A nanobody against a winged helix-turn-helix protein from Baekduia

The site on this target, a winged helix-turn-helix domain-containing protein from Baekduia, posed a mixed chemical problem. Its helices presented leucines and valines among charged residues, so a binder had to cover nonpolar surface without stranding charges away from water.

Target sequence: MKDLLNSHRRDTRMGEHEDVWSGPGSMLDPDFLSALGHPARLQALVLFEQRPASARELAALVDLSPSATLYHVRKLRDAGLIEQVDSRQRRAFVERVWRTSTTGWADVERMLTDVAARTP

Starting nanobody: QVQLVESGGGSVQAGGSLRLSCAASGVTDDFLVMGWFRQAPGKQREFVAAIMIVIDRIYYADSVKGRFTITRDNAKNTMYLQMDSLKPEDTAVYYCNAMRVPDESGAYNYWGQGTQVTVSS

Modelled complex:
């Protein structure tokens, strides 16, 4: 398989000479940045760090519809910021239980480090 | 357009203190992170401190923990870096940084022009 980064050894300036890192948890990944860019998702990260919870429990705390809350949970999961730790069979569905990943906040610190490696 | 302007740099003897300011102007209400970075001569720019705006989660580089304090005044769109117990190794140009989710133009990361901090032994 070809390396997704192709000529990723490009260096130096933000926005002009990009070094695109394609690995999990890349701080320059637009999907990772987008996952952090919503107040409800940031609140969810704090909640899920404190204790495992379902999307339904999150919805009650952030005053959002169940479908909107599930969308936010999926965005966090897809960015690697939360992970499933349990599931519960309910009458009509499986309820998943989430926590902030063990590397979730560490990925934010690594994002800050990656930004620093680029010159203005 | 977003502008970040640093101030408060200067020369100080080791053990001294300085307070840097970063005034932000333009469209700033969607910033995700604001932070401080520094670059010493001949070295790569390195992370110093940052704050995630919405949840006030603060990060420090290990080299400055316990000596530097980042704060923000939302009403003035100004971020501060209080630098105490300064060492010669802290000598660098200090840059203010702000990040947001990329808009349609792709712009997401903004830098000030920097302010010099010099710590003599």
């Amino acid at each position: 398989m070809k390396d997704l980064l192709n000529s990723h050894r490009r260096d130096t300036r933000m926005g002009e000479h990009e070094d695109v890192w394609s690995g999990p948890g890349s701080m320059l990944d637009p999907d990772f940045l987008s996952a952090l860019g919503h107040p409800a998702r940031l609140q969810a990260l704090v909640l899920f760090e404190q204790r495992p919870a379902s999307a339904r429990e999150l919805a009650a705390l952030v005053d959002l519809s169940p479908s909107a809350t599930l969308y936010h949970v999926r965005k966090l999961r897809d960015a690697g910021l939360i992970e499933q730790v349990d599931s519960r069979q309910r009458r009509a569905f499986v309820e998943r239980v989430w926590r902030t990943s063990t590397t979730g906040w560490a990925d934010v610190e690594r994002m800050l480090t990656d930004v620093a490696a680029r010159t203005p | 357009q977003v502008q970040l302007v640093e101030s408060g740099g200067g020369s100080v003897q080791a053990g001294g203190s300085l307070r840097l300011s970063c005034a932000a102007s333009g469209v700033t209400d969607d910033f995700l992170v604001m932070g401080w970075f520094r670059q010493a001569p001949g070295k790569q720019r390195e992370f110093v401190a940052a704050i995630m705006i919405v949840i006030d989660r603060i990060y420090y580089a290990d080299s400055v923990k316990g000596r530097f304090t980042i704060t923000r005044d939302n009403a003035k769109n100004t971020m501060y870096l209080q630098m105490d117990s300064l060492k010669p190794e802290d000598t660098a140009v200090y840059y203010c940084n702000a990040m947001r989710v990329p808009d349609e133009s792709g712009a997401y990361n903004y830098w000030g022009q920097g302010t010099q901090v010099t710590v003599s032994s």

Both chains were numbered sequentially, without an antibody scheme. All structures, and all verdicts on whether binding rose, fell or held, came from computation rather than measurement.

The starting nanobody was the first incumbent, the design each variant was built on and compared with. Its CDR2 met target Leu42, Trp105 and Leu112, its CDR3 reached target Leu33, and its framework covered target Val115. All replacements were in the binder.

(1) Alanine 50 to valine and tyrosine 59 to arginine altered two residues resting on target Leu112, the tyrosine also on Val108. The variant came out behind in the prediction. It had no reliable pose, but a charge may have suited this nonpolar patch poorly.

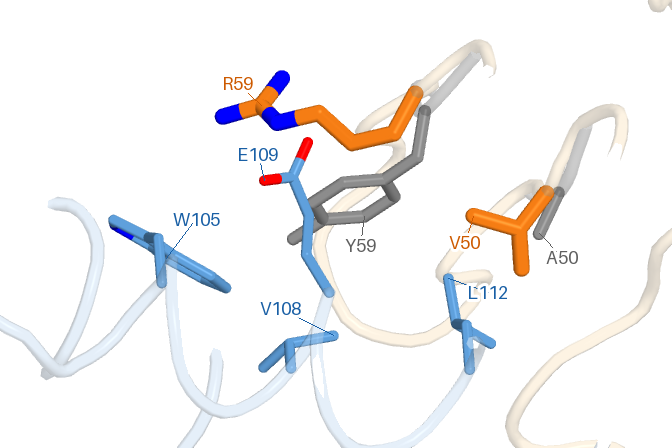
Tyrosine 59 to arginine and alanine 50 to valine are overlaid on the earlier pose, with old side chains gray, new ones orange, and target residues including Val108 and Leu112 blue. In every panel, a dashed line is a polar contact in that particular model; the description keeps to bonds found in a majority of the models.

(2) Tyrosine 59 to leucine removed the ring from target Val108 and Leu112, while asparagine 109 to threonine changed a residue grazing target Val115. The prediction put this pair behind. Its placement was uncertain, though nonpolar character alone was perhaps insufficient at position 59.

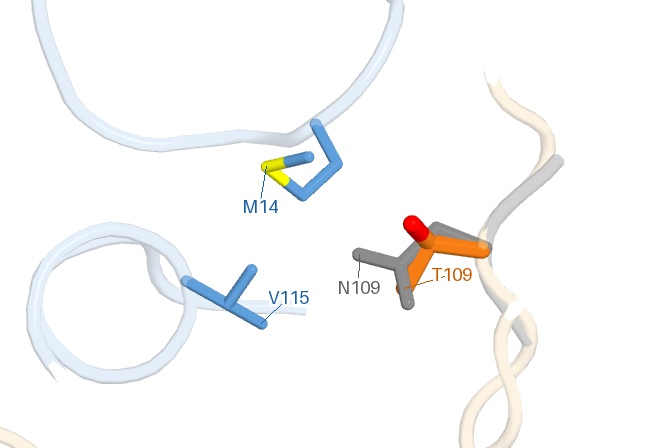
Asparagine 109 to threonine is overlaid on the earlier pose near target Met14 and Val115.

(3) Tyrosine 59 to lysine and tyrosine 108 to arginine replaced rings lying on target Val108 and Leu112, and on Leu33, respectively. This variant fell behind in the prediction, without a settled pose. Flexible cations probably made poor substitutes for aromatic packing.

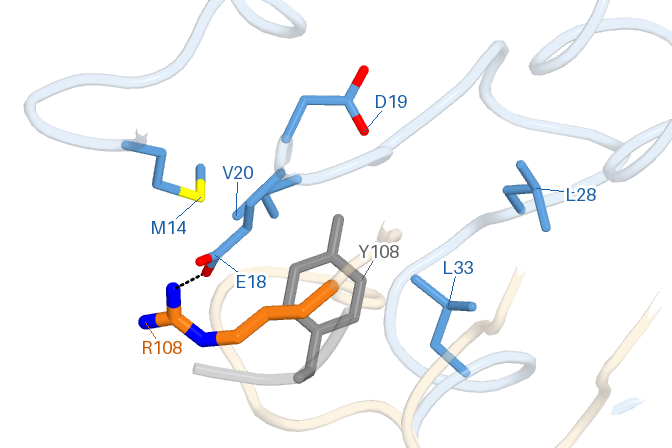
Tyrosine 108 to arginine appears with target Leu28 and Leu33.

(4) Tyrosine 59 to histidine, over target Val108 and Leu112, accompanied asparagine 97 to serine, at the edge of target Val115, and valine 101 to proline, against target Ser34 and Gly37. The prediction was about level, and the incumbent stayed. No dependable contacts emerged; histidine may have preserved a useful ring, or the replacements may have offset one another.

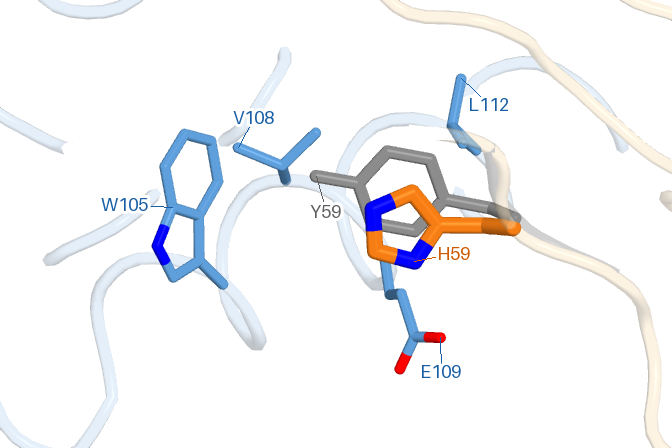
Tyrosine 59 to histidine is overlaid on the earlier pose beside target Val108 and Leu112.

(5) Tyrosine 59 to leucine, again over target Val108 and Leu112, was paired with valine 101 to aspartate, against target Ser34 and Gly37. The pair came out behind in the prediction and could not be placed securely. Burying a carboxylate may have compounded the loss of the ring.

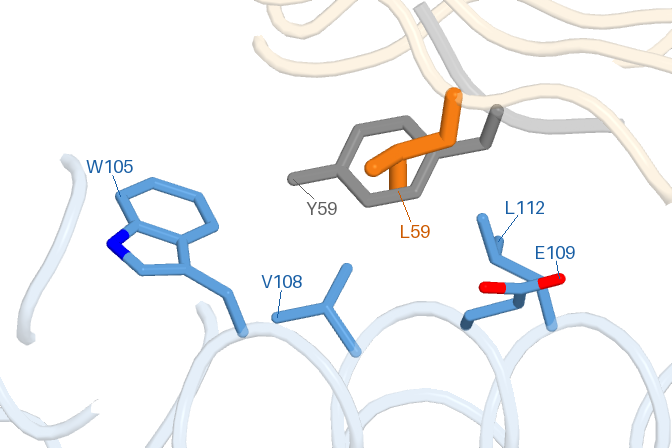
Tyrosine 59 to leucine appears with target Val108 and Leu112.

(6) Leucine 32 to proline and proline 102 to tyrosine changed residues touching target Leu36 and Leu33, respectively. Arginine 57 to asparagine replaced a side chain that paired with target Glu49 and lay on Trp105. Together they finished behind in the prediction. The geometry was unresolved, but a neutral asparagine could not have kept the salt bridge.

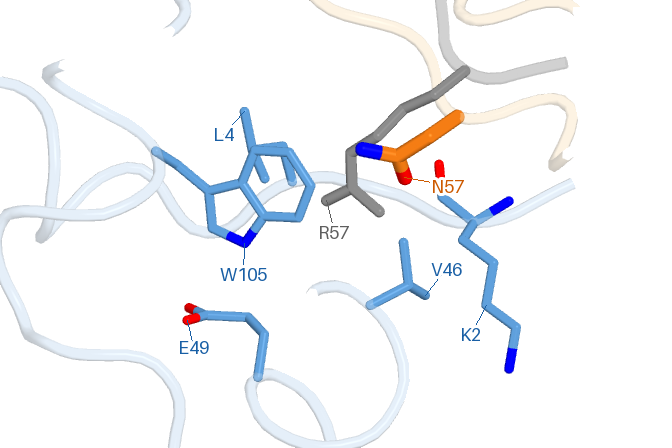
Arginine 57 to asparagine appears with target Glu49 and Trp105.

(7) Leucine 32 to tyrosine and valine 33 to phenylalanine enlarged neighbours that had pressed on target Leu36 and brushed Leu112, respectively. The prediction left them behind, with no trustworthy pose. Two adjacent rings may have crowded the site.

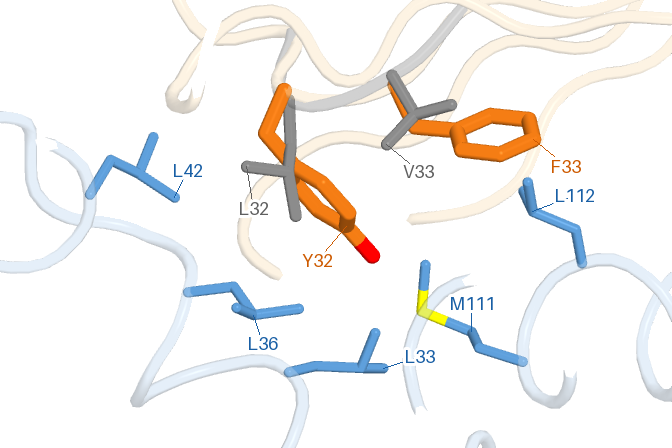
Leucine 32 to tyrosine and valine 33 to phenylalanine are overlaid on the earlier pose near target Leu36 and Leu112.

(8) Arginine 57 to lysine, tyrosine 59 to glutamate and tyrosine 108 to serine altered the salt bridge to target Glu49 and the packing against Trp105, Val108, Leu112 and Leu33. The variant came out behind in the prediction. Its contacts were uncertain, but removing two rings plausibly uncovered nonpolar surface.

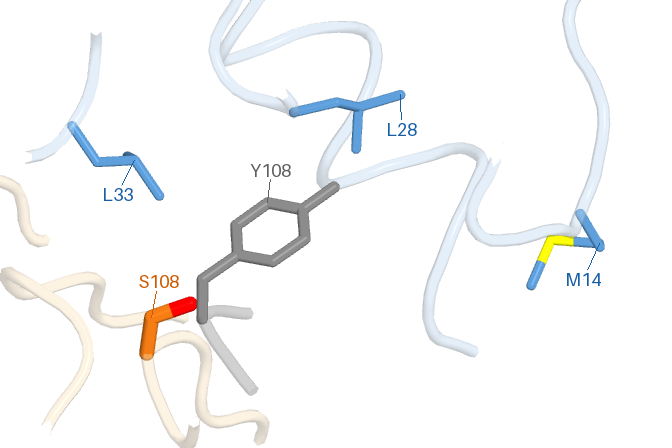
Tyrosine 108 to serine appears with target Leu28 and Leu33.

(9) Proline 102 to tyrosine changed a contact with target Leu33, and aspartate 103 to glycine removed a side chain with no steady partner. This variant came out far ahead in the prediction and became the incumbent. In a shifted pose, binder Tyr102 lay against target Arg13, and the Gly103 backbone hydrogen-bonded to target Ser34. Binder Leu32, Val33 and Met52 gained packing on target Leu42, Leu112 and Val108, respectively. A more pliable loop may have let the whole face settle, although neither replacement could be credited alone.

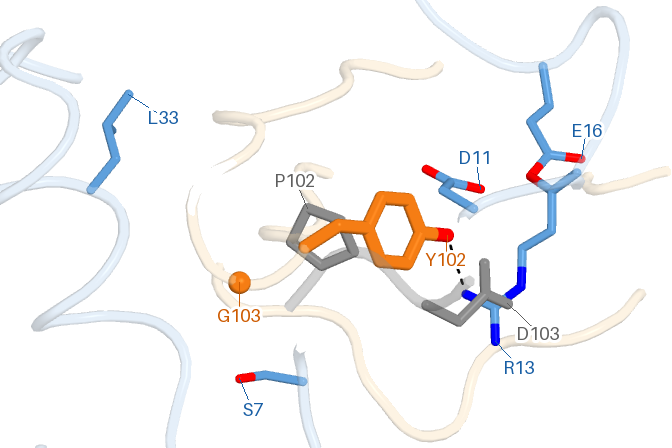
Proline 102 to tyrosine and aspartate 103 to glycine appear with target Arg13 and Leu33.

(10) Leucine 32 to phenylalanine and valine 54 to alanine changed residues that shared target Leu42 and touched Leu36 and Pro39, respectively. Asparagine 109 to glutamine altered a residue hydrogen-bonded to target Glu18, backbone to backbone. The prediction placed the trio behind. As the pose moved, binder Phe32 added target Met111, but Ala54 lost target Leu42 and Gln109 lost the backbone bond. Those losses may have outweighed the added packing.

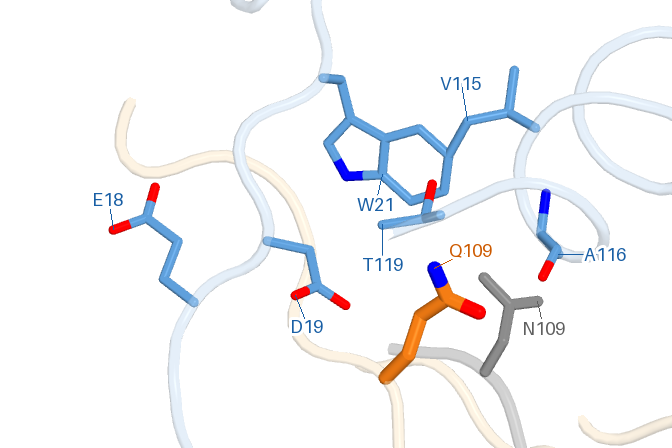
Asparagine 109 to glutamine appears with target Glu18, Val115 and Thr119.

(11) Valine 27 to glycine, at a position without steady contact, joined leucine 32 to methionine, on target Leu36 and Leu42, and tyrosine 102 to aspartate, on target Arg13. The variant fell far behind in the prediction. Binder Met32 traded target Leu42 for Met111, and Asp102 found no lasting partner. An opposite charge apparently could not replace the ring against the arginine.

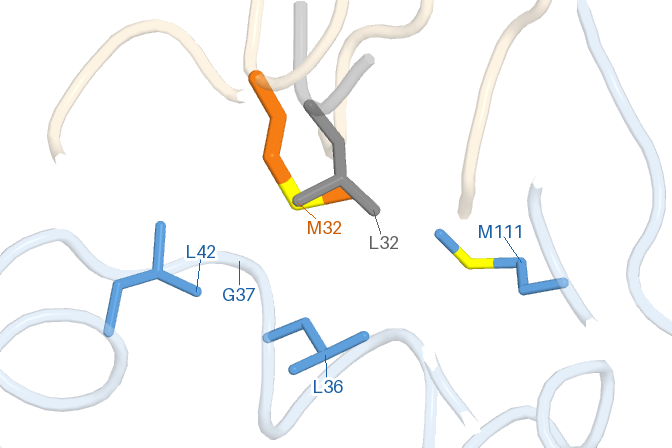
Leucine 32 to methionine appears with target Leu36, Leu42 and Met111.

(12) Tyrosine 108 to threonine, asparagine 109 to histidine and tyrosine 110 to lysine rebuilt a stretch that met target His17 and the Glu18 backbone. They came out behind in the prediction. The pose changed, bringing binder Thr108 to target Asp19 and Val20, and His109 to target Trp21. Binder Leu32 and Val33 lost target Leu42 and Leu112, suggesting that peripheral contacts came at the expense of central ones.

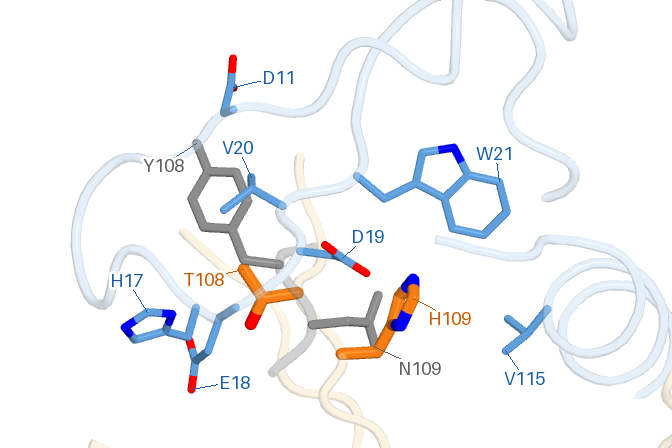
Tyrosine 108 to threonine and asparagine 109 to histidine appear with target Asp19, Val20 and Trp21.

(13) Alanine 50 to valine, on target Leu112, was combined with serine 105 to glycine, which had no steady partner, and tyrosine 108 to phenylalanine, on target His17. The prediction put this variant ahead, and all three were carried forward. The new residues touched the target lightly at most, so their own contacts did not explain the gain. It may have come from a shift that brought binder Phe37, Phe47 and Met52 onto target Arg118, Thr113 and Leu112, respectively.

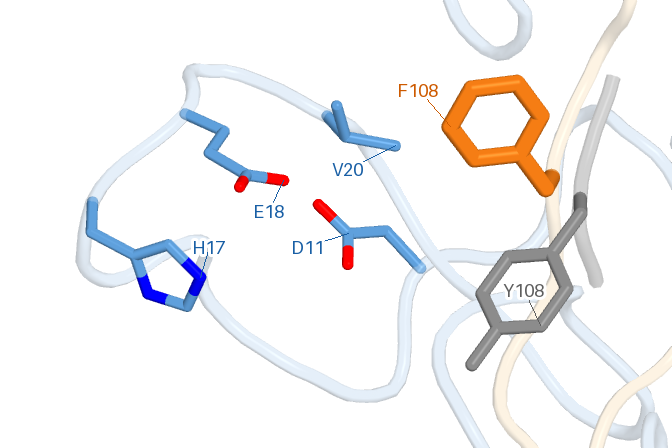
Tyrosine 108 to phenylalanine appears with target His17 and Glu18.

(14) Leucine 32 to phenylalanine enlarged the residue on target Leu36 and Leu42, while glycine 103 to aspartate restored the original side chain at a position skimming target Ser34. Coming out ahead in the prediction, the pair became the incumbent. The pose shifted, and binder Phe32 spanned target Leu36, Leu42, Met111 and Leu112. Binder Asp103 formed salt bridges with target Arg41 and Lys75 and a backbone hydrogen bond to Ser34. Either replacement may have helped, and the remodelled loop apparently gave the aspartate partners it had initially lacked.

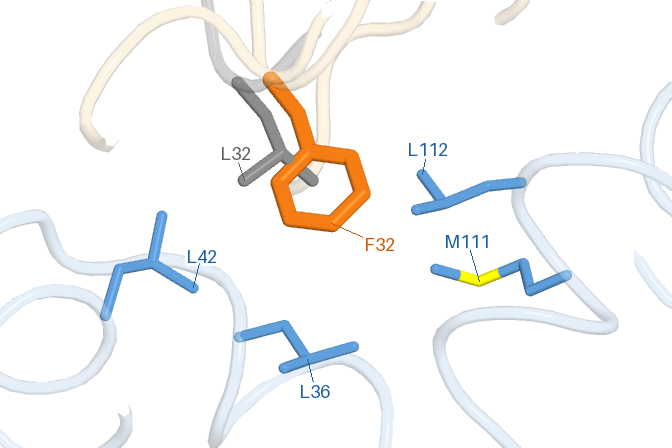
Leucine 32 to phenylalanine appears with target Leu36, Leu42, Met111 and Leu112.

(15) Phenylalanine 32 to isoleucine took the ring from that nonpolar cluster, and glycine 105 to arginine added bulk where the loop grazed target Pro30 and Ser34. The result lay far behind in the prediction. Without a reliable pose, lost packing and a crowded loop remained only possible causes.

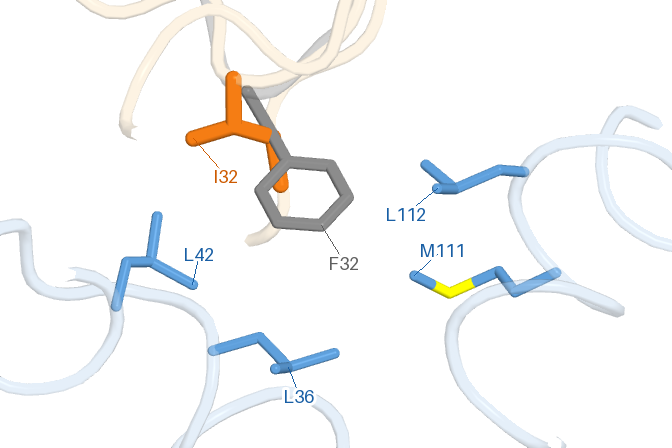
Phenylalanine 32 to isoleucine is overlaid on the earlier pose among target Leu36, Leu42, Met111 and Leu112.

(16) Valine 50 to arginine and glycine 106 to leucine enlarged residues lightly touching target Leu112 and Arg118, and Leu33, respectively. This variant came out far behind in the prediction. Binder Arg50 paired with target Glu109, lay on Leu112 and hydrogen-bonded to Thr113, while binder Leu106 reached target His8. However, the pose moved, separating binder Phe32 from target Met111, and Phe37 from target Val115 and Arg118. The new polar bonds probably did not repay that loss.

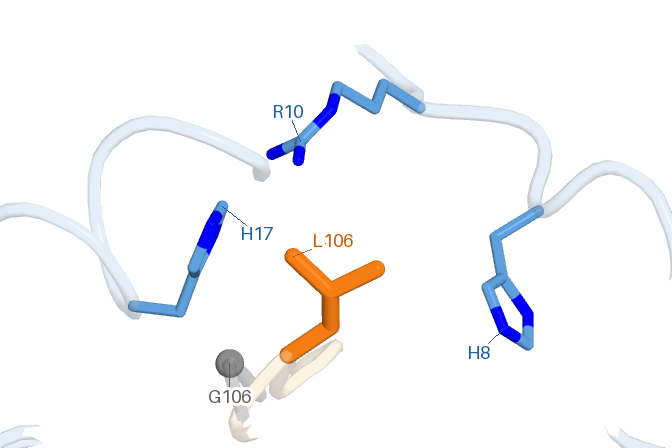
Glycine 106 to leucine appears near target His8, Arg10 and His17, with the old binder overlaid on the new pose.

Variant 14 was the best overall, far ahead of the start in the prediction and with a confidently modelled interface. It carried leucine 32 to phenylalanine, alanine 50 to valine, proline 102 to tyrosine, serine 105 to glycine and tyrosine 108 to phenylalanine.

Final nanobody: QVQLVESGGGSVQAGGSLRLSCAASGVTDDFFVMGWFRQAPGKQREFVAVIMIVIDRIYYADSVKGRFTITRDNAKNTMYLQMDSLKPEDTAVYYCNAMRVYDEGGAFNYWGQGTQVTVSS

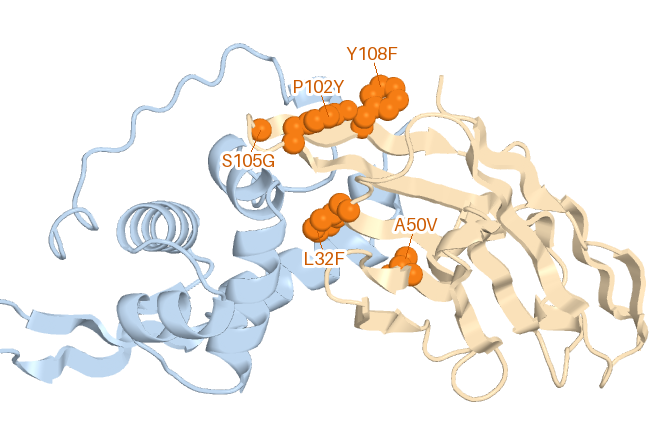
The final complex shows the target pale blue, the binder pale orange and side chains differing from the start as orange spheres.

The predictions favored a nonpolar centre, with binder Phe32 among target Leu36, Leu42, Met111 and Leu112, supported by binder Val33, Met52, Val54, Ile55, Met99 and Val101. They favored a ring at binder position 59 and framework aromatics against target Thr113, Val115 and Arg118. Charges were accommodated where they complemented this packing, as in binder Arg57 with target Glu49 and binder Asp103 with target Arg41 and Lys75. Variants fared worse with charged or aliphatic residues at binder position 59, aspartate at 101 or 102, or large side chains at 50, 105 or 106. Because replacements always came in groups, these preferences belonged to combinations, and new contacts did not reliably make up for disturbed central packing.